# Nanobody variants against an NTP pyrophosphohydrolase MazG-like domain-containing protein

Target sequence: MDIKNAQKIVDNWINEHGVRYFNELTNMAQLTEEVGEVARIIARRYGEQSEKESDKDKDLGEELADVLFVVLCLANQTGVDLQEAFDKRMDKKTKRDHDRHHNNQKLK

Starting nanobody (both chains numbered sequentially as shown): EVQLVESGGGLVQPGRSLTLSCAASGFTIDDYVMGWYRQAPGKQRELVAAITREVTLYADSVKGRFTISRDNAKNSIYLQMNSLRPEDTALYYCAAKNLLKAEEYWGQGTQVTVSS

Co-folded model of the target and the binder:
């Protein structure tokens, strides 16, 4: 499954089961909440020991999927083809790093 | 039972301030995007401000004048409205939204009228 197909799946879910796409600012606020949940899980698992027991049972995969769901919603409601955007960004990043290595005799 | 109850609306002169309150019951506000919306006569309802545990967001028309805040202990959100203008006249609604749960709850609204 590619990103374009994921956008379609999420759009179908919103239209069939969801209320509707909420305002872009509202959905941006939702995204920050989901990123906050990921951050709390990461800090507990890989940082200094936390004393918060309520965060121990949260599934990182589920929270990352929730982040992705909201990103796909934002792309859909703003008319962004996220597959195209992602491919262009990866090409630009690869070309920049290649040119740096090619033009730099000593990177270390 | 899920309820959102707004209060604090009224008639005020331009340049003055009001504070709106919204008390939530039947759920905790932590899991929701809480927000203030307004609807002027003949216009669509528009987002004024939204708040989560992580951020506050504002419509451009109210930035620098309005402040949204939350009090988890009282399970409530607030809207401090400063430098009020006649165009701020509207019915103000509190709402709780969760895109992932497909949930949307609204209060009945509180009227704010800004007139000399």
């Amino acid at each position: 499954m590619d990103i374009k197909n994921a956008q379609k799946i999420v759009d179908n879910w919103i239209n069939e089961h969801g209320v509707r796409y909420f305002n872009e600012l509202t959905n941006m606020a939702q995204l920050t909440e989901e990123v906050g949940e990921v951050a709390r899980i990461i800090a507990r698992r890989y940082g200094e020991q936390s004393e918060k027991e309520s965060d121990k049972d949260k599934d990182l995969g589920e929270e990352l999927a929730d982040v992705l769901f909201v990103v796909l919603c934002l792309a859909n409601q703003t008319g962004v083809d996220l597959q195209e955007a992602f491919d262009k960004r990866m090409d630009k990043k690869t070309k920049r790093d290649h040119d740096r290595h090619h033009n730099n005799q000593k990177l270390k | 039972e899920v309820q959102l109850v707004e209060s604090g609306g009224g008639l005020v002169q331009p340049g003055r301030s009001l504070t709106l309150s919204c008390a939530a019951s039947g759920f905790t506000i932590d899991d929701y995007v809480m927000g203030w919306y307004r609807q002027a006569p003949g216009k669509q309802r528009e987002l004024v401000a939204a708040i989560t545990r992580e951020v506050t967001l504002y419509a451009d028309s109210v930035k620098g004048r309005f402040t949204i805040s939350r009090d988890n202990a009282k399970n409530s959100i607030y809207l401090q409205m400063n430098s009020l203008r006649p165009e701020d006249t509207a019915l103000y609604y509190c709402a709780a939204k969760n895109l992932l749960k497909a949930e949307e709850y609204w209060g009945q609204g509180t009227q704010v009228t800004v007139s000399s």

All structures and outcomes here were computed predictions of the binding interface, not measurements.

## CDR2 and the CDR3 flank

The first variant carried T52S. Binder Thr52, in CDR2, lay against target Ala29 and Glu33 and hydrogen-bonded to Thr32. The variant was predicted to engage the target more strongly than the starting design, and it became the current lead. Serine kept those contacts, while neighbouring binder Arg53 gained packing and a backbone hydrogen bond with target Glu33. Farther away, binder Leu100 lost touch with target Val70. Removing the methyl group may have let CDR2 settle closer to the target helix.

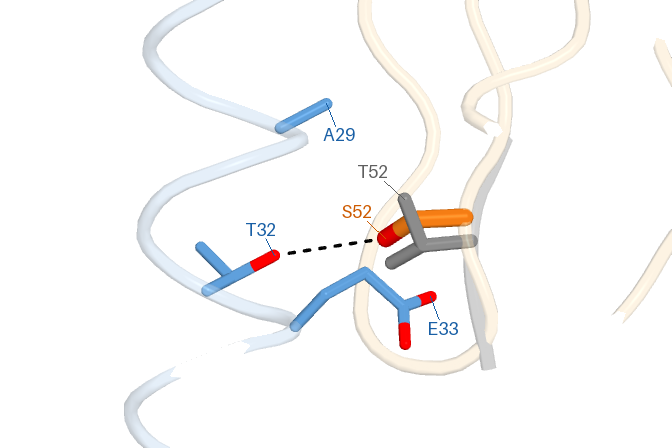
T52S beside target Ala29, Thr32 and Glu33, with the old side chain in gray, the new one in orange and target residues in blue. Only one of the repeated predictions is pictured each time, with dashes for its possible hydrogen bonds; the description keeps to bonds found in a majority of the models.

E104N replaced a CDR3 glutamate that formed a salt bridge with target Arg20 and rested against Phe22. In the model, the mutation seemed to hurt binding, and it was dropped. Asparagine still touched Phe22, but the salt bridge was gone. That charge pair was probably worth more than the contact that appeared between binder Ala102 and target His17.

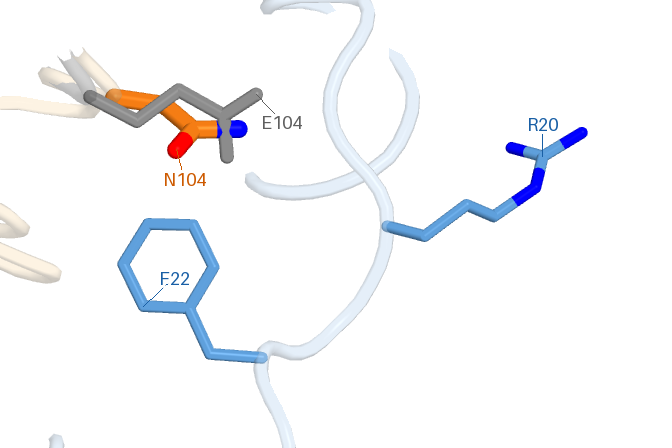
E104N with target Arg20 and Phe22.

Y58V changed a CDR2 tyrosine that only grazed target Leu25. It appeared to have no effect on predicted binding, and the current lead stood. Valine was just as peripheral, suggesting that the aromatic ring had added little to the interface.

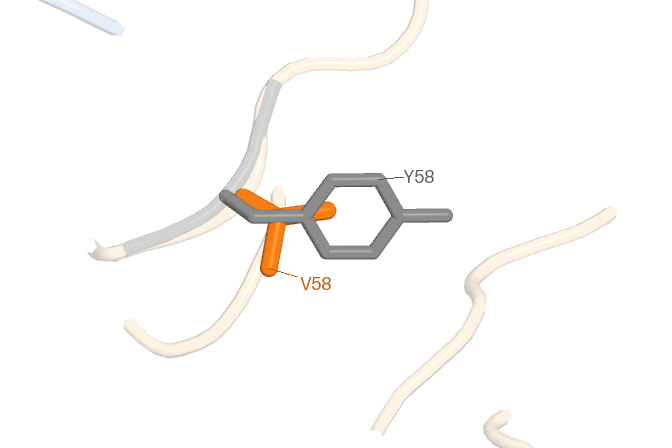
Y58V, with no target residue close enough to draw.

R53H altered a CDR2 arginine that formed salt bridges with target Glu33 and Glu37, had packing and a backbone hydrogen bond with Glu33, and sat near the like-charged target Arg40. This variant was computed to engage the target more strongly than the current lead, so R53H was carried forward with T52S. Histidine gave up the salt bridges but kept the other Glu33 contacts and added a hydrogen bond there. A shorter, mostly neutral side chain may have suited this patch of mixed charge by holding Glu33 without repelling Arg40.

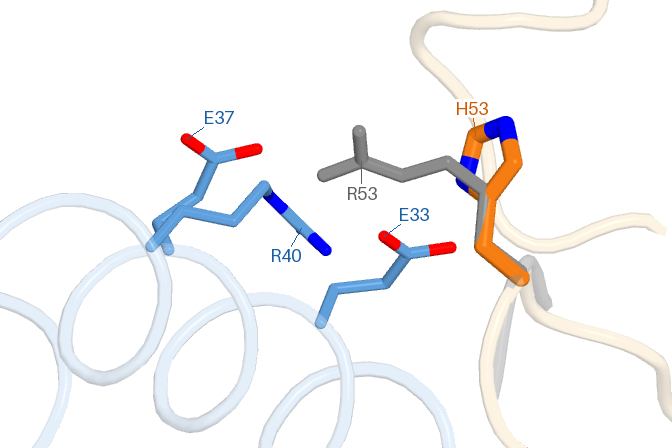
R53H with target Glu33, Glu37 and Arg40.

A102M lengthened a CDR3 alanine that touched target Trp13 and Val19 in the current lead. The prediction looked binding-neutral, and alanine stayed. Methionine additionally reached target Ile14 and Phe22, so the contacts alone did not explain the lack of gain.

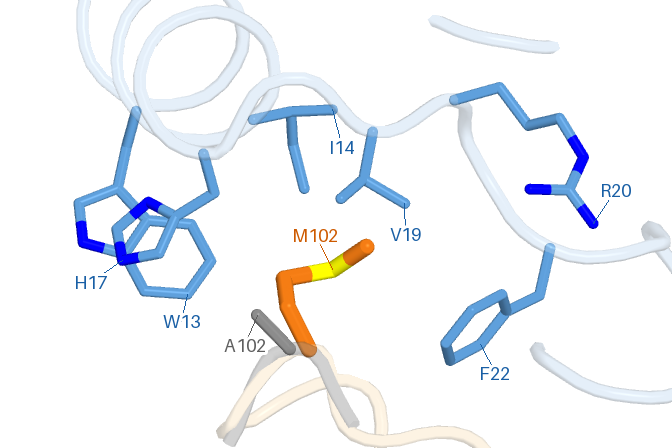
A102M among target Trp13, Ile14, His17, Val19, Arg20 and Phe22.

E54V replaced a CDR2 glutamate that leaned on target Thr32 and formed a salt bridge with Arg40. Modelled binding appeared essentially unchanged, and the mutation was not kept. Valine preserved only the Thr32 contact. The salt bridge may have had little net value, as happens when pairing two charges barely repays the cost of removing their water.

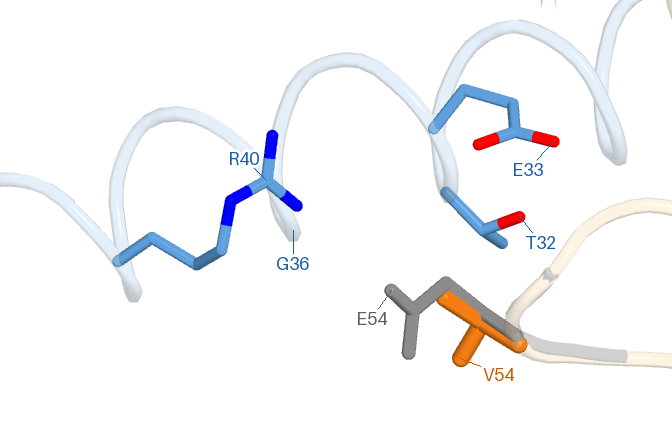
E54V with target Thr32, Glu33, Gly36 and Arg40.

## CDR1 and CDR3 around target Phe22, Thr26 and Gln30

V33Y put an aromatic ring in CDR1, where valine nestled against target Thr26, Ala29 and Gln30. The variant was predicted to engage the target far less strongly than the current lead and was discarded. It could not be placed reliably on the target, so its contacts were unknown. Tyrosine was plausibly too large for the space against the helix.

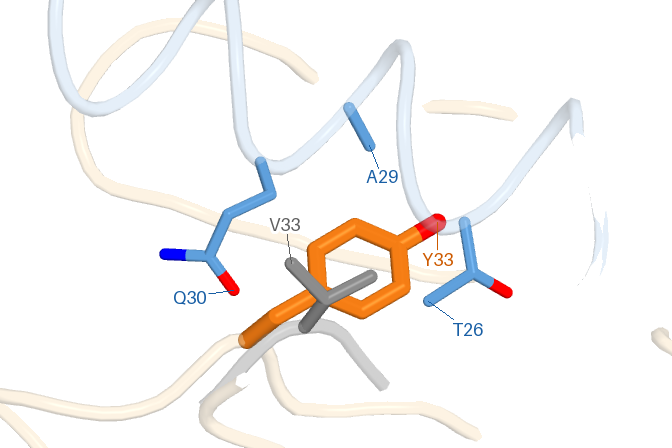
V33Y with target Thr26, Ala29 and Gln30.

K97G removed a CDR3 side chain that lay along target Phe22 and Thr26, with its positive charge near Arg20. This seemed to hurt computed binding severely, and it was not kept. Glycine only brushed target Phe22 and Gln30, although binder Tyr37 gained contact with target Asn23. Lost packing, perhaps with a more flexible loop, likely outweighed any relief from charge repulsion.

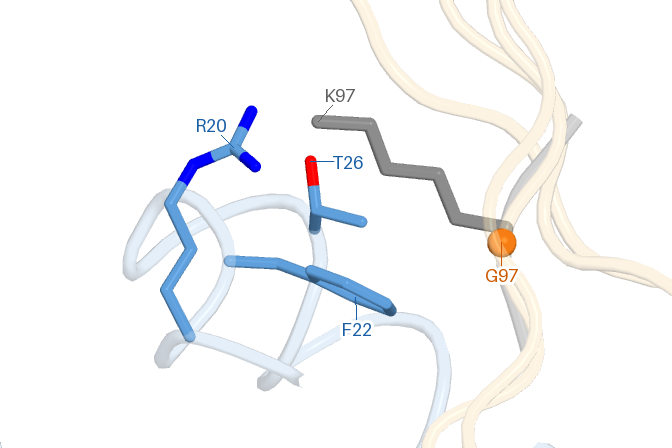
K97G with target Arg20, Phe22 and Thr26.

L100I moved the branch point of a CDR3 side chain that contacted target Glu34, Asp66 and Phe69. It appeared to leave predicted binding where it was, so leucine remained. Isoleucine met the same residues, while binder Ala102 lost contact with target Val19. The site seemed to accept either hydrophobic shape.

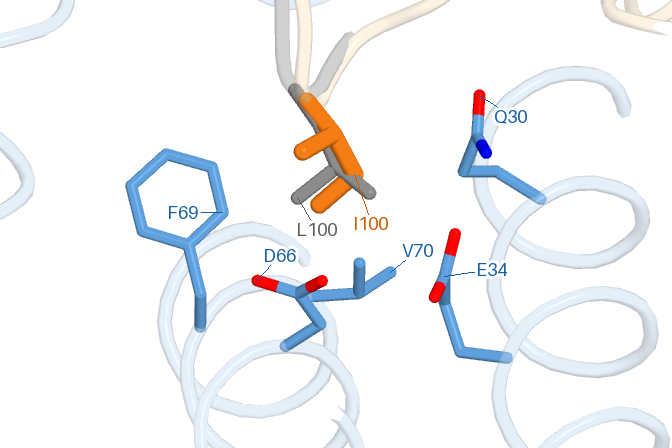
L100I among target Gln30, Glu34, Asp66, Phe69 and Val70.

E103Q neutralised a CDR3 glutamate in marginal contact with target Phe22. The variant was modelled to engage the target about as strongly as the current lead and was set aside. Glutamine also hardly reached Phe22. Unlike binder Glu104, this glutamate had no salt bridge to the target, which probably made its charge dispensable.

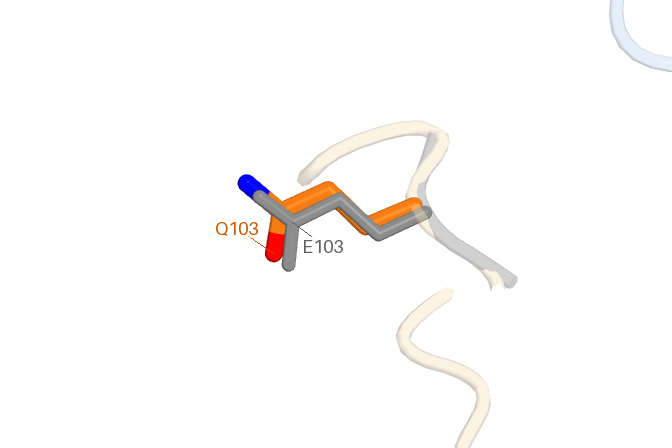
E103Q, with no target residue near enough to show.

## CDR2 along the target helix

V55T introduced a hydroxyl where binder Val55 sat against target Ala29 and Thr32. The computed effect seemed neutral, and valine was retained. Threonine held on to Thr32 but not Ala29. Its similar branched shape may have been enough to stand in for valine.

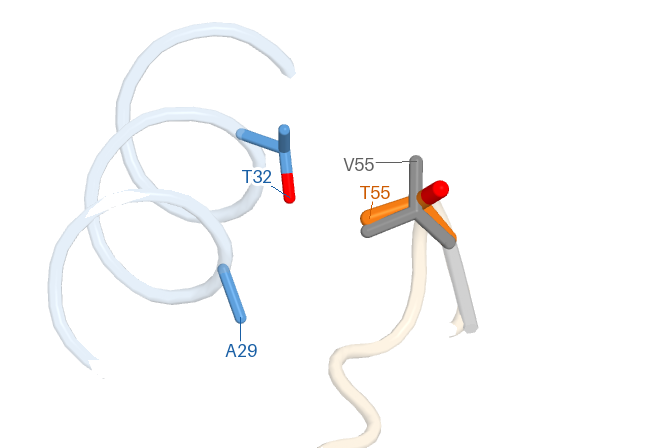
V55T with target Ala29 and Thr32.

L57M exchanged the binder leucine that covered target Leu25, Met28 and Ala29. It appeared to make no real difference to predicted binding and was not adopted. Methionine lost Ala29 but stayed on Leu25 and Met28, presumably burying enough of this hydrophobic patch.

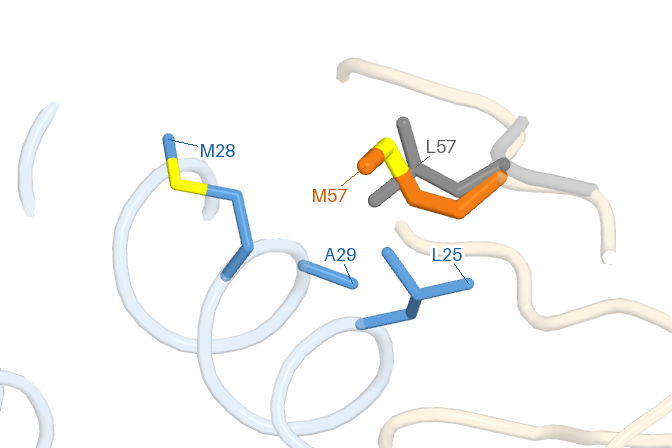
L57M with target Leu25, Met28 and Ala29.

## Near target Arg20 and Arg40

K97Q placed glutamine at the CDR3 position where lysine contacted target Phe22 and Thr26, close to Arg20. The variant was predicted to engage the target more strongly than the current lead, and K97Q joined T52S and R53H. Glutamine kept the packing without the positive charge. Binder Tyr37 also gained contact with target Asn23, but it had done so with glycine too. Together, the two variants suggested that removing the charge helped provided a side chain still filled the space.

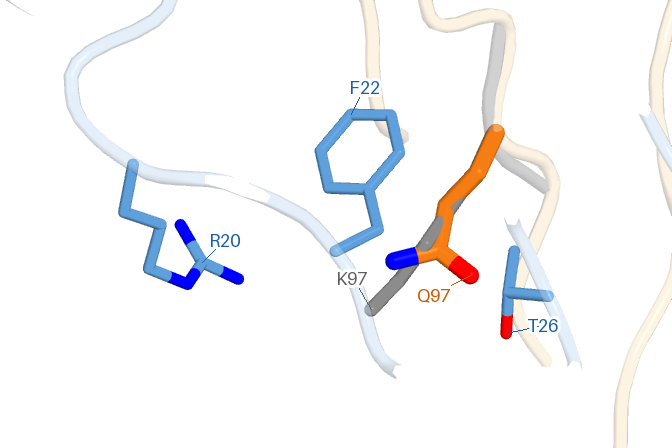
K97Q with target Arg20, Phe22 and Thr26.

E54V was tried again on this new lead, where binder Glu54 still touched target Thr32 and paired with Arg40. It seemed binding-neutral in the model and was left out. Valine again kept Thr32 and lost the salt bridge, supporting the inference that this charge pair added little.

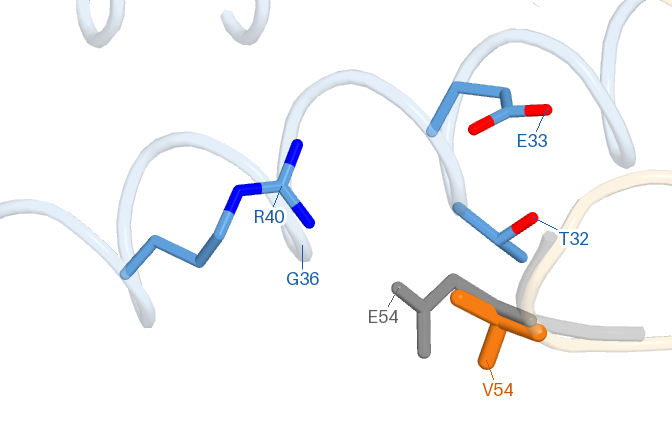
E54V in the K97Q background, with target Thr32, Glu33, Gly36 and Arg40.

## CDR2 beside target Leu25 to Thr32

Y58M put a flexible side chain in place of the binder tyrosine that skimmed target Leu25. Predicted binding appeared unaffected, and tyrosine stayed. Methionine, like valine before it, scarcely met Leu25, so this position probably lay too far out to matter much.

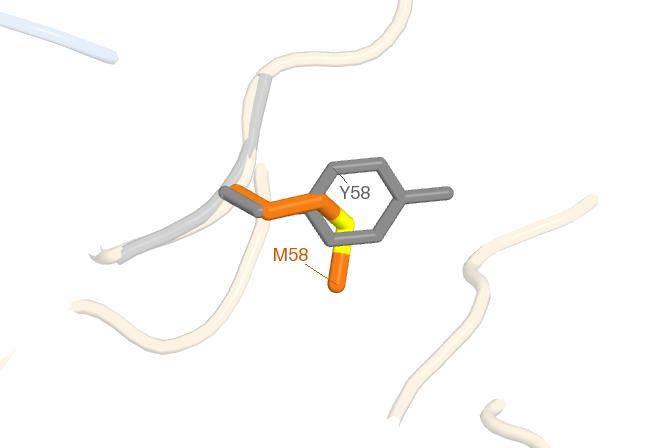
Y58M, with no target residue within drawing distance.

V55T was also repeated, with binder Val55 still resting on target Ala29 and Thr32. The variant was computed to engage the target about as strongly as the current lead and was not carried forward. Threonine again touched only Thr32, suggesting that the Ala29 contact from this position was expendable.

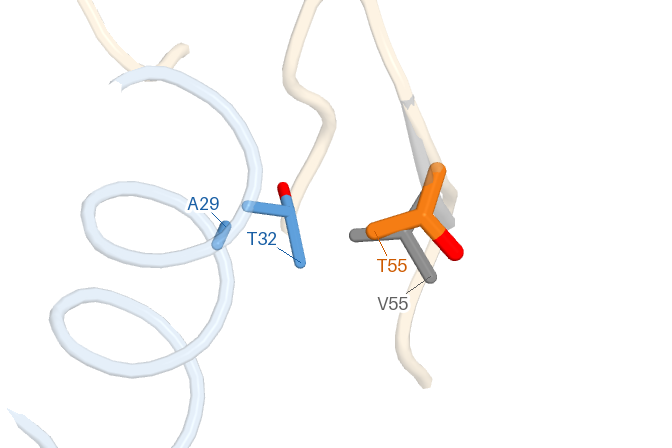
V55T in the K97Q background, with target Ala29 and Thr32.

## The whole interface

The best design combined T52S, R53H and K97Q. Its interface was modelled with confidence, and its predicted binding was far better than that of the starting nanobody.

Final sequence: EVQLVESGGGLVQPGRSLTLSCAASGFTIDDYVMGWYRQAPGKQRELVAAISHEVTLYADSVKGRFTISRDNAKNSIYLQMNSLRPEDTALYYCAAQNLLKAEEYWGQGTQVTVSS

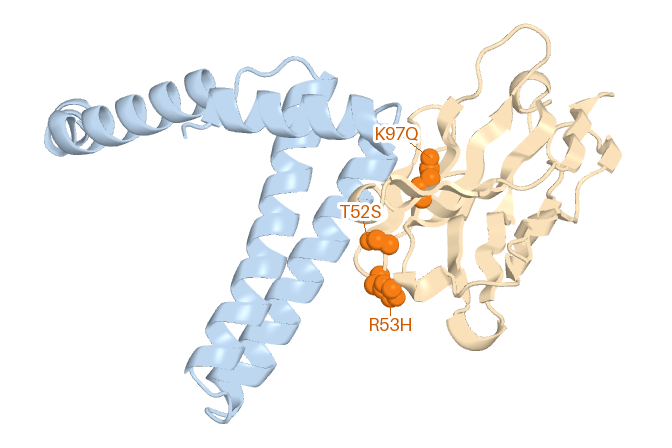
The final complex, with the target in pale blue, the binder in pale orange and the side chains changed by T52S, R53H and K97Q as orange spheres.

Along the target helix from Leu25 to Arg40, the predictions favored compact binder side chains: valine at 33, serine at 52, and a histidine at 53 that hydrogen-bonded to target Glu33. Binder position 57 accepted either leucine or methionine over the hydrophobic patch. Framework Tyr37 and Leu47 also met the start of this helix but were never varied.

In CDR3, the predictions favored a neutral side chain at 97 long enough to reach target Phe22 and Thr26, and a negative charge at 104 to pair with target Arg20. Leucine and isoleucine served about equally at binder position 100. Binder Leu99 sat among target Phe22, Asn27, Gln30, Phe69, Val70 and Cys73 and looked like a hydrophobic anchor, though no variant tested it. Binder positions 54, 55, 58, 102 and 103 tolerated the mutations tried without benefit.

The predictions argued against a bulky ring at binder position 33, glycine at 97 and loss of the charge at 104, and probably against positive side chains beside target Arg20 or Arg40.